# Minibinder design against methanogen homoaconitase small subunit

The target is the small subunit of a methanogen homoaconitase.

Target sequence: MKLKGKAHVFSDDVDTDAIIPGAYLRTTDVYELASHCMAGIDENFPKKVNLGDFIVAGENFGCGSSREQAPISIKYLGISAIIAESFARIFYRNSINLGVIPIECKNISKHVKTGDLIELDLENKKIILKDIVLECTVPTGKAKEIIDLGGLINYAKAQMG

Starting binder: QEPTVFAKILLKELKDLSKDEKKRILKILIKVDKSFDSRPFPSDEDGVFDDLLRVFIRLYEEL

A model of the two together, with the target as the first chain:
């Protein structure tokens, strides 16, 4: 399966407060959360994103305190994959459970600028850029099964019958 | 004591299921979530931030 979209590039150590500030944690409306995605860094990010675009980041994406609302905001904004040099472990697990694909790619920050077109080839584990193809790490095993079904809730529904 | 934001979102996702189906799906969610990582919750400094496992167990016990 190939995903195609434009990159929105962020730094190392993007924490959960940067992704979804504490002021927005009281709502249960997932689209309200999405409208504030990345508001700790760029309040206008949700207006810049088209469906299928990618968040690109450096090391430790999703670090800091655990906030399930962070990957929720990303999911419901229409971002299905995050490409980062590494992820905080809790954020990685929460992303998979929500069906947001966490893709690890060493040195991605050196090869991509905001606005660049990315093709993500999940089957062959490749990130295809204008003039270079990079290798990436995709989730495997149980995590891949959960992602392929669009999240943990959908996976559990499939197990029932 | 108070439902977390995630618990409310999860209940919306499950709203069309019967009580028995909700129980079955919560048992499956608990088993799957335990298979990822045994690490504890991150710091409590930001108030109530529930691990998905804690949320699932709480919802299961309330059914």
């Amino acid at each position: 399966m190939k995903l195609k979209g434009k990159a929105h590039v962020f730094s190392d150590d993007v924490d959960t407060d940067a992704i979804i500030p504490g002021a927005y944690l009281r709502t249960t409306d997932v689209y309200e959360l999405a409208s504030h995605c990345m508001a700790g860094i760029d309040e206008n990010f949700p207006k810049k994103v088209n469906l299928g675009d990618f968040i690109v980041a450096g090391e430790n994406f999703g670090c800091g305190s655990s906030r399930e609302q962070a990957p929720i905001s990303i999911k419901y904004l229409g971002i299905s994959a995050i490409i980062a040099e590494s992820f905080a472990r809790i954020f990685y697990r929460n992303s998979i459970n929500l069906g947001v694909i966490p893709i690890e790619c060493k040195n991605i920050s050196k090869h991509v600028k905001t606005g660049d077109l990315i093709e993500l080839d999940l089957e062959n584990k490749k990130i295809i850029l204008k003039d270079i193809v990079l290798e990436c790490t995709v989730p495997t095993g149980k995590a891949k099964e959960i992602i392929d079904l669009g999240g943990l809730i959908n996976y559990a529904k499939a197990q029932m019958g | 004591q108070e439902p977390t934001v995630f618990a409310k979102i999860l209940l919306k996702e499950l709203k069309d299921l019967s009580k028995d189906e909700k129980k079955r799906i919560l048992k499956i969610l608990i088993k799957v979530d335990k298979s990822f990582d045994s690490r504890p919750f991150p710091s409590d400094e930001d108030g109530v931030f529930d691990d998905l496992l804690r949320v699932f167990i709480r919802l299961y016990e309330e059914l």

All structures and outcomes here come from a structure prediction model, not from measurements, and may not reflect real binding.

## The surface around target R93 and N97

Round 1 makes T4R in binder helix 1, L29G in helix 2 and L52M in helix 3. The starting binder cannot be placed reliably, so its contacts are unknown. Our model suggests that these changes enhance recognition of the target, and the variant becomes the template, the best design so far, on which further changes are made. M52 rests against target N97 and L98, and its backbone hydrogen-bonds to target E68. R4 has no stable partner, while G29 grazes target L152 and A156. Flexible methionine and tiny glycine may let the helices settle, though their effects cannot be separated.

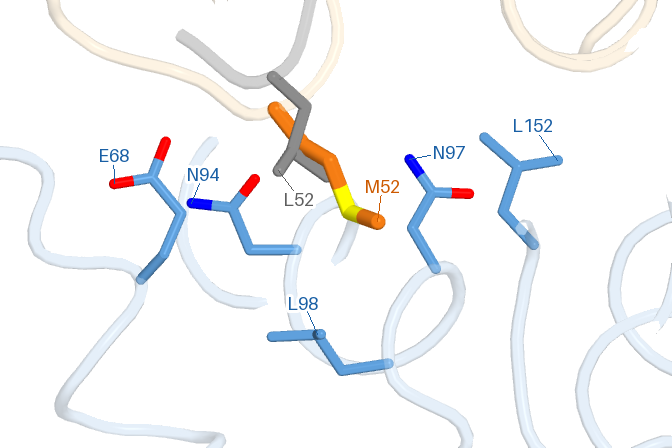
L52M beside target E68, N97 and L98, with the old side chain gray, the new one orange and target residues blue. Here and below, any dashes link polar atoms that lie close in one sampled model; the text goes by what most predictions agree on, which may be fewer bonds.

Round 2 tries L10V, D33E and M52S. L10 touches target I153, D33 bonds with target R93 and N97, and M52 covers target N97 and L98. The substitutions are predicted to be roughly neutral for affinity, so the template stays. V10 and E33 keep their partners, and E33 adds target L152, but S52 only brushes target N94 and N97. Gains and losses may cancel.

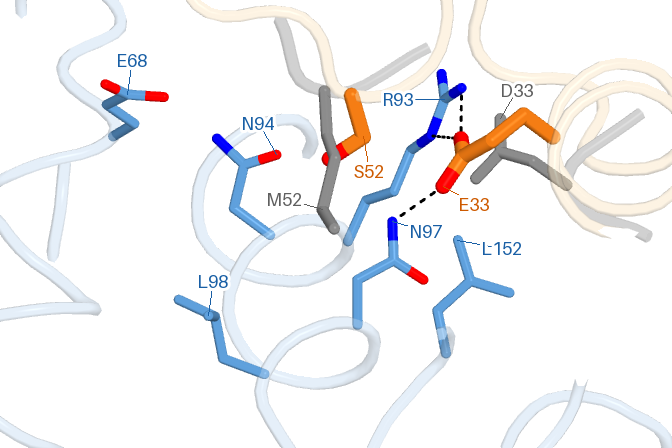
D33E and M52S near target R93, N97, L98 and L152.

Round 3 combines L17Y, D33K and D51N. Loop residues L17 and D51 make only glancing contacts, L17 with target K157 and D51 around target E68, while D33 forms a salt bridge with target R93. One would expect this variant to bind far more tightly, and it becomes the template. Y17 lies against target K157 and M160, K33 against target L152, and N51 hydrogen-bonds to target E68. Added packing and removal of a negative charge beside that glutamate plausibly outweigh the lost salt bridge.

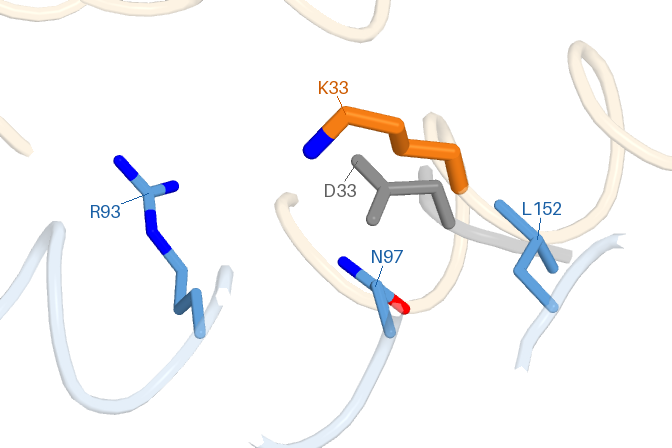
D33K with target R93, N97 and L152.

## Where binder helices 1 and 2 meet the target

Round 4 brings F6R, I28M and F56V. F6 sits against target E68, I72 and L98, I28 against target A156, Q159 and M160, and F56 against target L152 and I153. The variant is predicted to bind far worse and is dropped. No reliable pose remains. Putting a charge among nonpolar side chains while removing both aromatic rings is a likely cause.

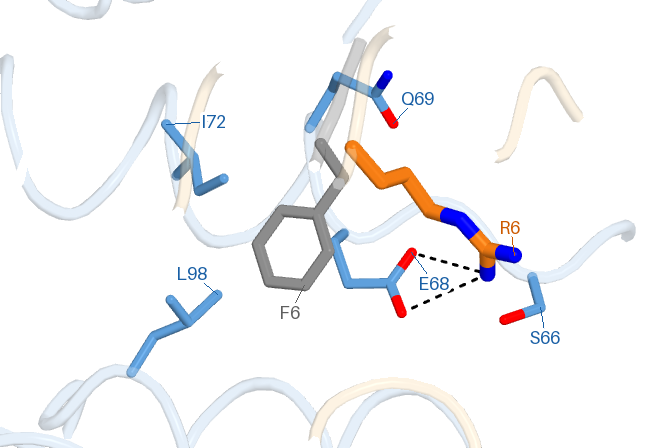
F6R among target E68, I72 and L98.

Round 5 makes K12F, Y17G and F41Y. K12 hydrogen-bonds to target T28, Y17 touches target K157 and M160, and F41 has no consistent partner. With these changes, binding would probably be severely compromised, so the template stands. The model cannot settle on a complex, perhaps because phenylalanine cannot replace lysine's hydrogen bonds and glycine offers none of tyrosine's packing surface.

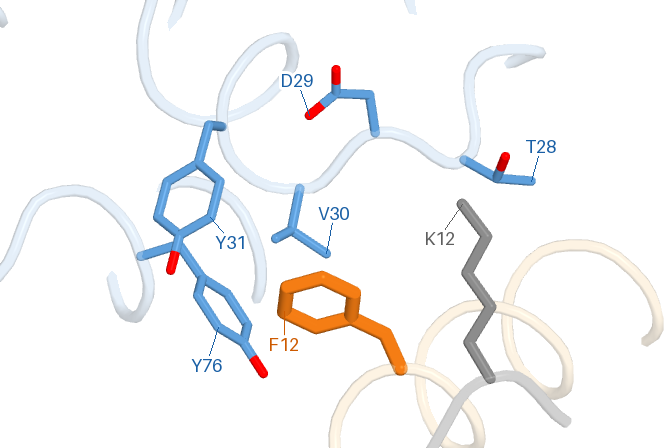
K12F near target T28, V30 and Y76.

Round 6 tests F6Y, I25D and I28V. F6 contacts the patch around target I72, I25 meets target I153, K157 and M160, and I28 lies nearby on target A156, Q159 and M160. Our model suggests that the combination greatly hinders recognition, and it is discarded. The binder has no dependable placement. Burying aspartate against a largely nonpolar surface could be costly, though the other changes may contribute.

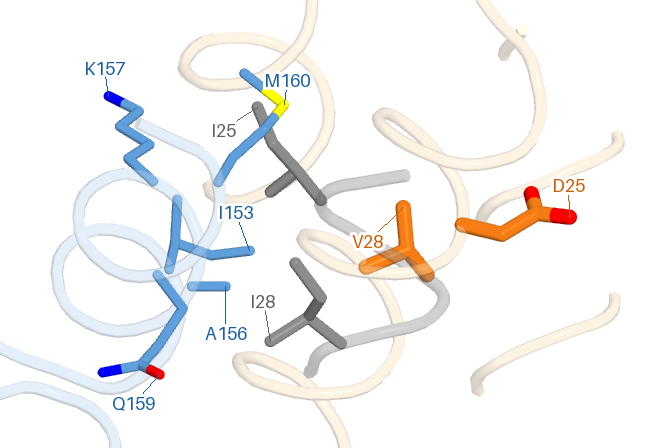
I25D and I28V laid onto the template's pose, beside target I153, A156 and M160.

Round 7 introduces K8A, L10E and I28Q, at positions that touch target T28, target I153 and the stretch around target A156, respectively. These substitutions sharply reduce predicted affinity and are not kept. There is no trustworthy pose to inspect, but glutamate and glutamine probably pay a price for shedding water where hydrocarbon side chains sit comfortably.

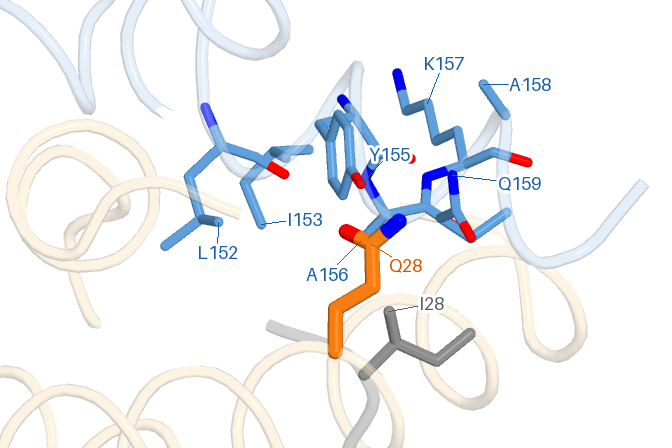
I28Q laid onto the template's pose, near target Y155, A156 and Q159.

Round 8 pairs K12S with F56Y. K12 bonds to target T28, including its backbone, and F56 rests on target L152 and I153. One would expect this variant to bind more weakly, so the template remains. S12 loses its hold on the target, whereas Y56 keeps both partners. Serine's short reach is a plausible explanation, although a cost from tyrosine's hydroxyl cannot be excluded.

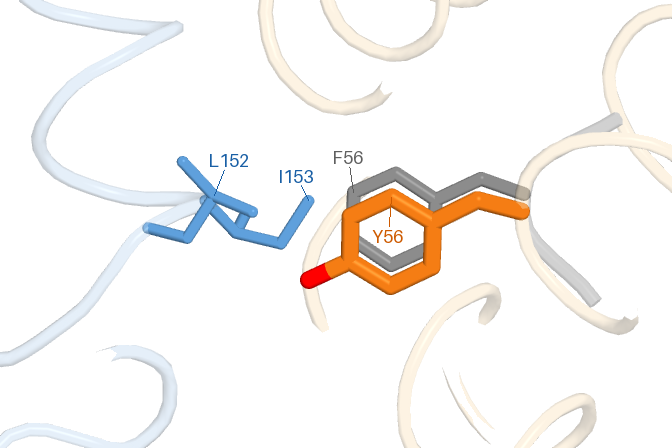
F56Y against target L152 and I153.

Round 9 makes R24K and I25F in helix 2. Both old residues touch target M160, and I25 also meets target I153 and K157. The variant is predicted to bind better and becomes the template. Both positions keep their partners, and F25 adds target A156. The pose also shifts: R4 now hydrogen-bonds to the backbone of target L25 and, through its own backbone, to target E68, while K8 and I9 give up packing against target T28. The larger ring may fill the surface better and reseat the binder.

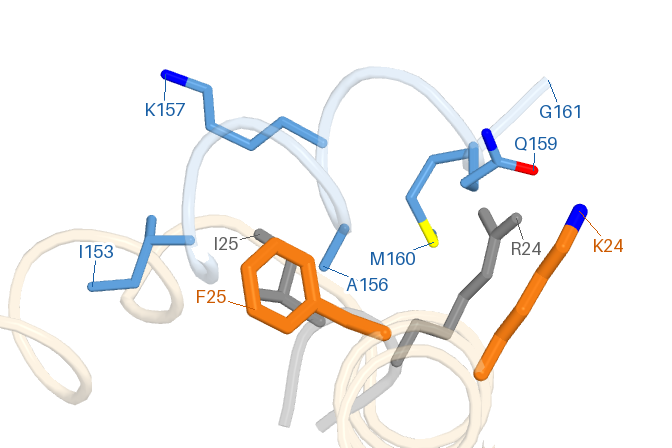
R24K and I25F beside target I153, A156, K157 and M160.

## Target T28, E68 and the binder's loops

Round 10 tries R4L, E13D and G29L. R4 bonds to target L25 and E68, E13 touches target I153 and pairs with target K157, and G29 skims target L152. If these changes were made, binding would probably be badly compromised, and they are left behind. No convincing complex emerges. Lost hydrogen bonding, a shorter acid and crowding at position 29 are all possible causes.

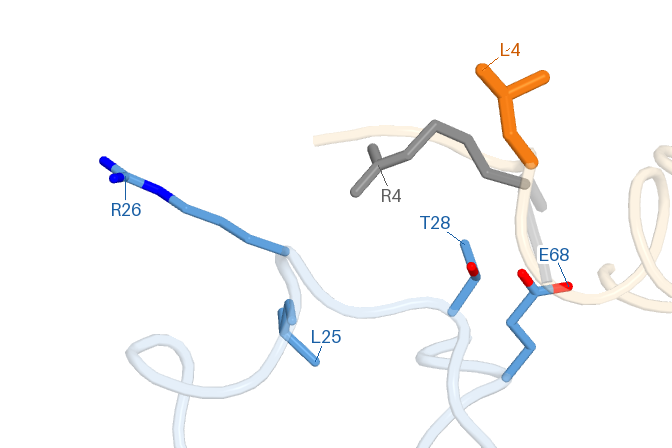
R4L near target L25, R26, T28 and E68.

Round 11 combines R4T with D50S. R4 links to target L25 and E68, while loop residue D50 forms a salt bridge with target R93 and a hydrogen bond with target N97. Our model suggests that the pair hinders recognition, so neither is kept. T4 only grazes target E68, and S50 has no lasting contact. Losing polar links at both sites likely outweighs some new packing elsewhere.

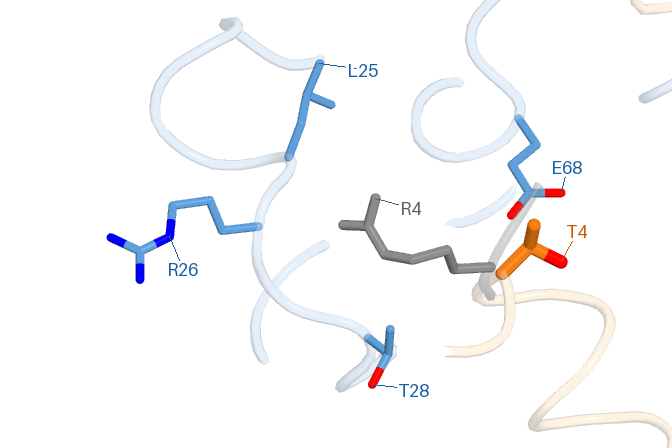
R4T with target L25, R26, T28 and E68.

Round 12 makes K8G, I9V and K24E. K8 hydrogen-bonds to target T28, I9 lightly contacts target V30, Y76 and I153, and K24 leans on target M160. The substitutions greatly reduce computed affinity and are dropped. Without a reliable pose, contacts cannot explain why, but glycine may both remove a hydrogen bond and loosen helix 1.

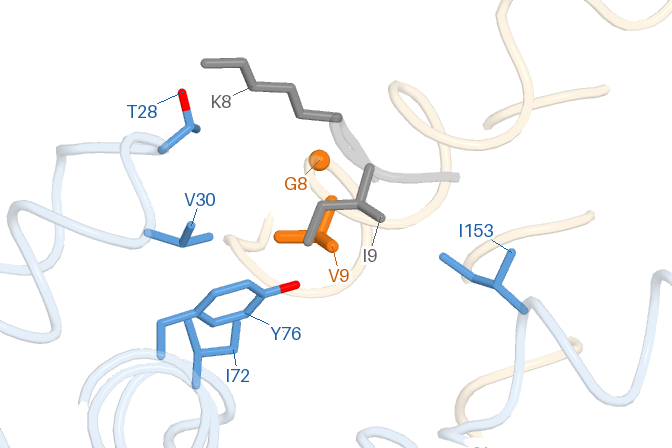
K8G and I9V near target T28, V30, Y76 and I153.

Round 13 tests V5I and R39Q. V5 nestles among target T28, E68 and I72, and loop residue R39 forms a salt bridge with target E104. One would expect tighter binding from this variant, which becomes the template. I5 retains valine's contacts and adds target Q69. Q39 hydrogen-bonds to the backbone of target T140, K142 and A143, and its own backbone bonds to target R93. A slightly fuller fit at position 5 and an amide that secures the loop could both help.

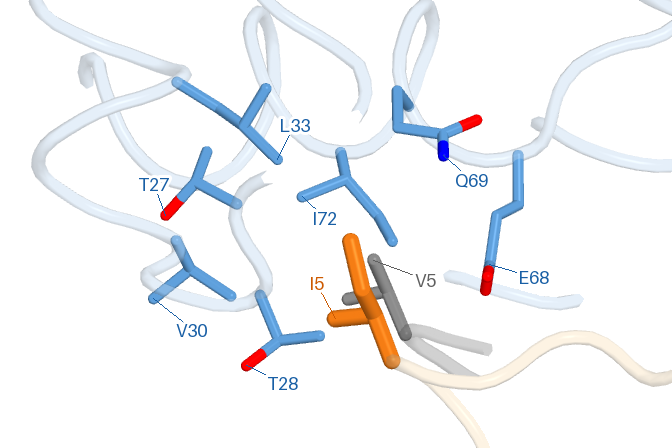
V5I among target T28, E68, Q69 and I72.

Round 14 brings R4Q, I5F and I28V. R4 bonds to target L25 and E68, I5 occupies the site just described, and I28 now touches target Y155, A156 and Q159. The variant binds far worse in the model and is set aside. Q4 loses regular contact, and V28 no longer reaches target Y155. F5 adds target L33 but loses its backbone hydrogen bond to target E68. The start of helix 1 may be less well seated despite the extra packing.

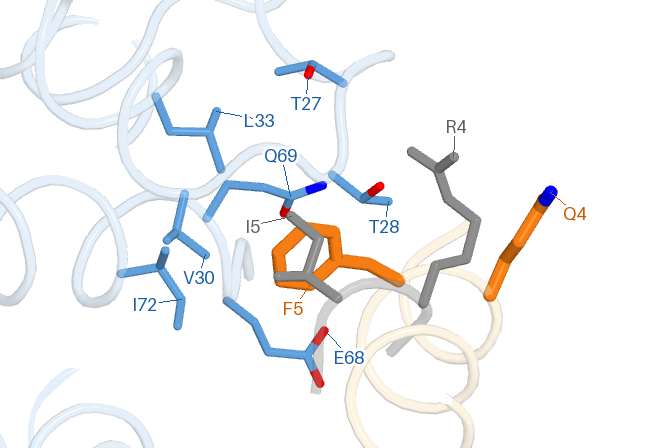
R4Q and I5F beside target T28, L33, E68 and I72.

Round 15 makes F6N, I9L and D50Q. F6 now packs against target L98, L152 and I153, I9 meets target Y76 and I153, and D50 hydrogen-bonds to target N97. Binding would probably suffer greatly, so the template holds. The binder's position becomes uncertain. As in round 4, losing a large nonpolar group at position 6 is a reasonable suspect, though neither round isolates it.

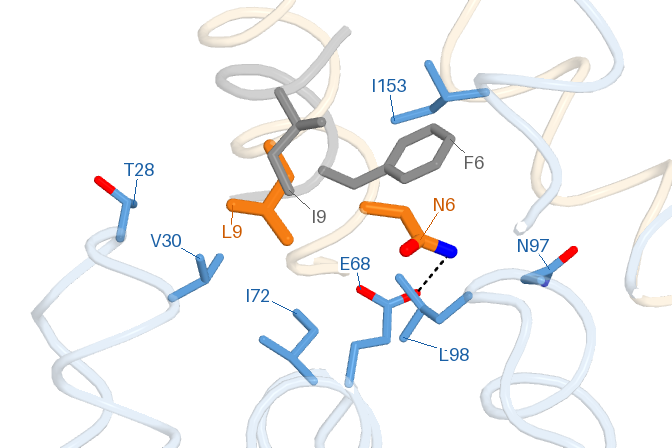
F6N and I9L near target E68, I72, L98 and I153.

## The target helices from K142 to K157

Round 16 pairs E13T with D50S. E13 touches target I153 and forms a salt bridge with target K157, while D50 bonds to target N97. Our model suggests that these changes hinder recognition, and they are not adopted. T13 still touches both partners but cannot form the salt bridge, and this time S50 keeps the bond to target N97. That points tentatively to the lost charge pair.

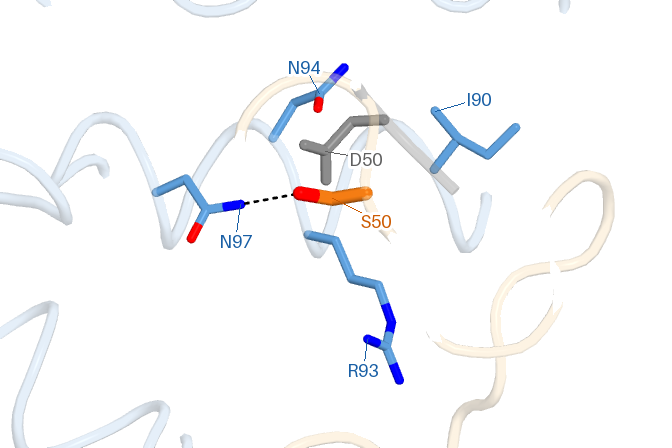
D50S with target I90, R93, N94 and N97.

Round 17 combines R4T, F36L and Q39E. R4 bonds to target L25 and E68, F36 lies among target R93, I96, K142, A143 and I146, and Q39 bonds to the adjacent target backbone. The substitutions are predicted to reduce affinity steeply and are discarded. T4 merely brushes target E68, L36 retains only target K142, and E39 has no stable partner. Leucine probably underfills the ring's site, and glutamate lacks the amide that can donate hydrogen bonds to backbone carbonyls.

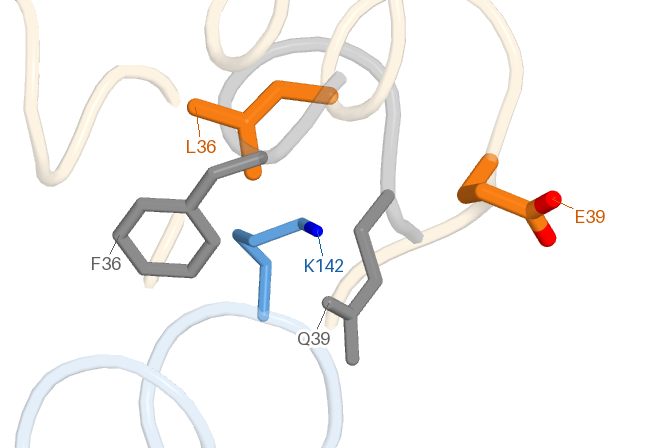
F36L and Q39E near target K142, with the template laid onto the variant's pose.

Round 18 tries V32A and F49K. V32 contacts target K142, I146 and Y155, while loop residue F49 just reaches target I90. One would expect weaker binding, so the template is unchanged. A32 keeps only target Y155, K49 finds no regular partner, and binder D44 loses its salt bridge to target R89. A gap beside helix 2, a disturbed loop or both could be responsible.

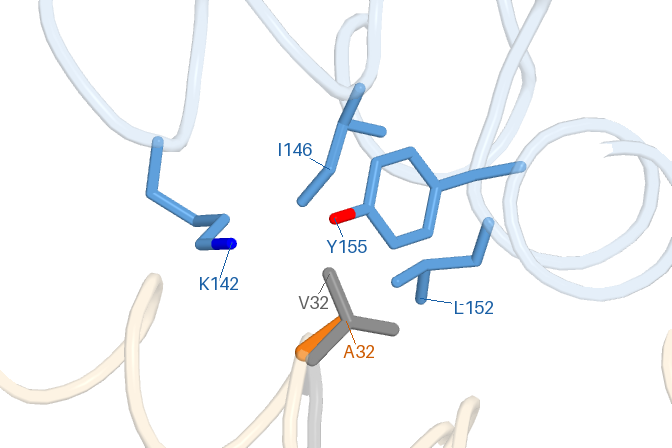
V32A among target K142, I146, L152 and Y155.

Round 19 makes R4I, L10R and D37L. R4 bonds to target L25 and E68, L10 rests on target I153, and D37 has only a faint contact with target R93. The variant is predicted to bind far worse and is dropped. It cannot be placed with confidence, possibly because isoleucine removes side-chain hydrogen bonding while arginine brings charge to a nonpolar contact.

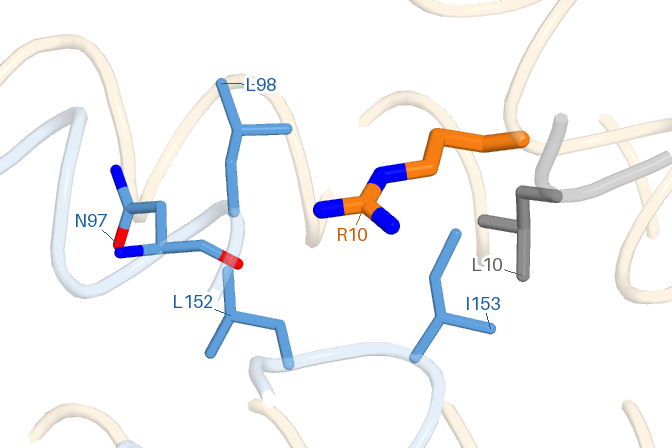
L10R laid onto the template's pose, near target L98, L152 and I153.

## The whole interface

The best design is the round 13 template, predicted to bind far better than the start. It carries T4R, V5I, L17Y, R24K, I25F, L29G, D33K, R39Q, D51N and L52M.

Final sequence: QEPRIFAKILLKELKDYSKDEKKKFLKIGIKVKKSFDSQPFPSDEDGVFDNMLRVFIRLYEEL

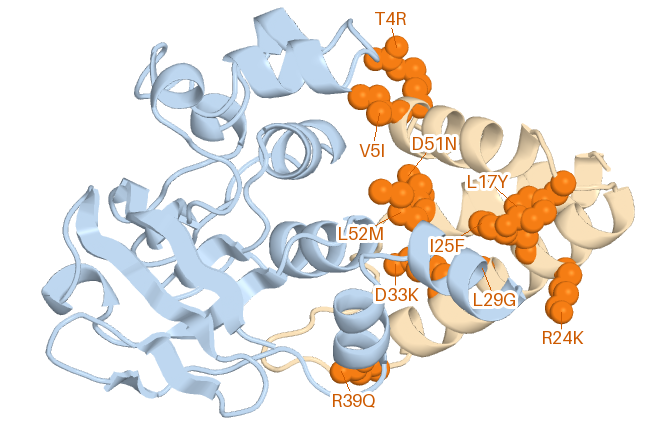
The final complex, with the target pale blue, the binder pale orange and side chains that differ from the start as orange spheres.

Because every round changes several residues, preferences at single positions are inferences. The predictions favor a broad nonpolar face over target L98 and the helix running from target L152 to M160. Binder F6, I9, L10, Y17, F25, I28, M52 and F56 supply it, with glycine at 29 perhaps leaving room for a close approach. On either side, they favor a medium branched side chain at binder position 5 against target I72, and valine at 32 with an aromatic ring at 36 against target K142 and I146.

Around that face, the predictions favor polar groups with suitable reach: arginine at 4 for the backbone of target L25, lysine at 8 for target T28, glutamate at 13 for target K157, and glutamine at 39 for the backbone around target K142. Aspartates at 44 and 50 engage target R89 and N97, respectively, and lysine at 12 and a neutral amide at 51 seem worth keeping.

The predictions disfavor combinations that put charged or polar groups at binder positions 6, 10, 25 or 28, shrink 28, 32 or 36, or replace R4. Extra bulk appears most useful where it extends the packing and leaves nearby hydrogen bonds intact.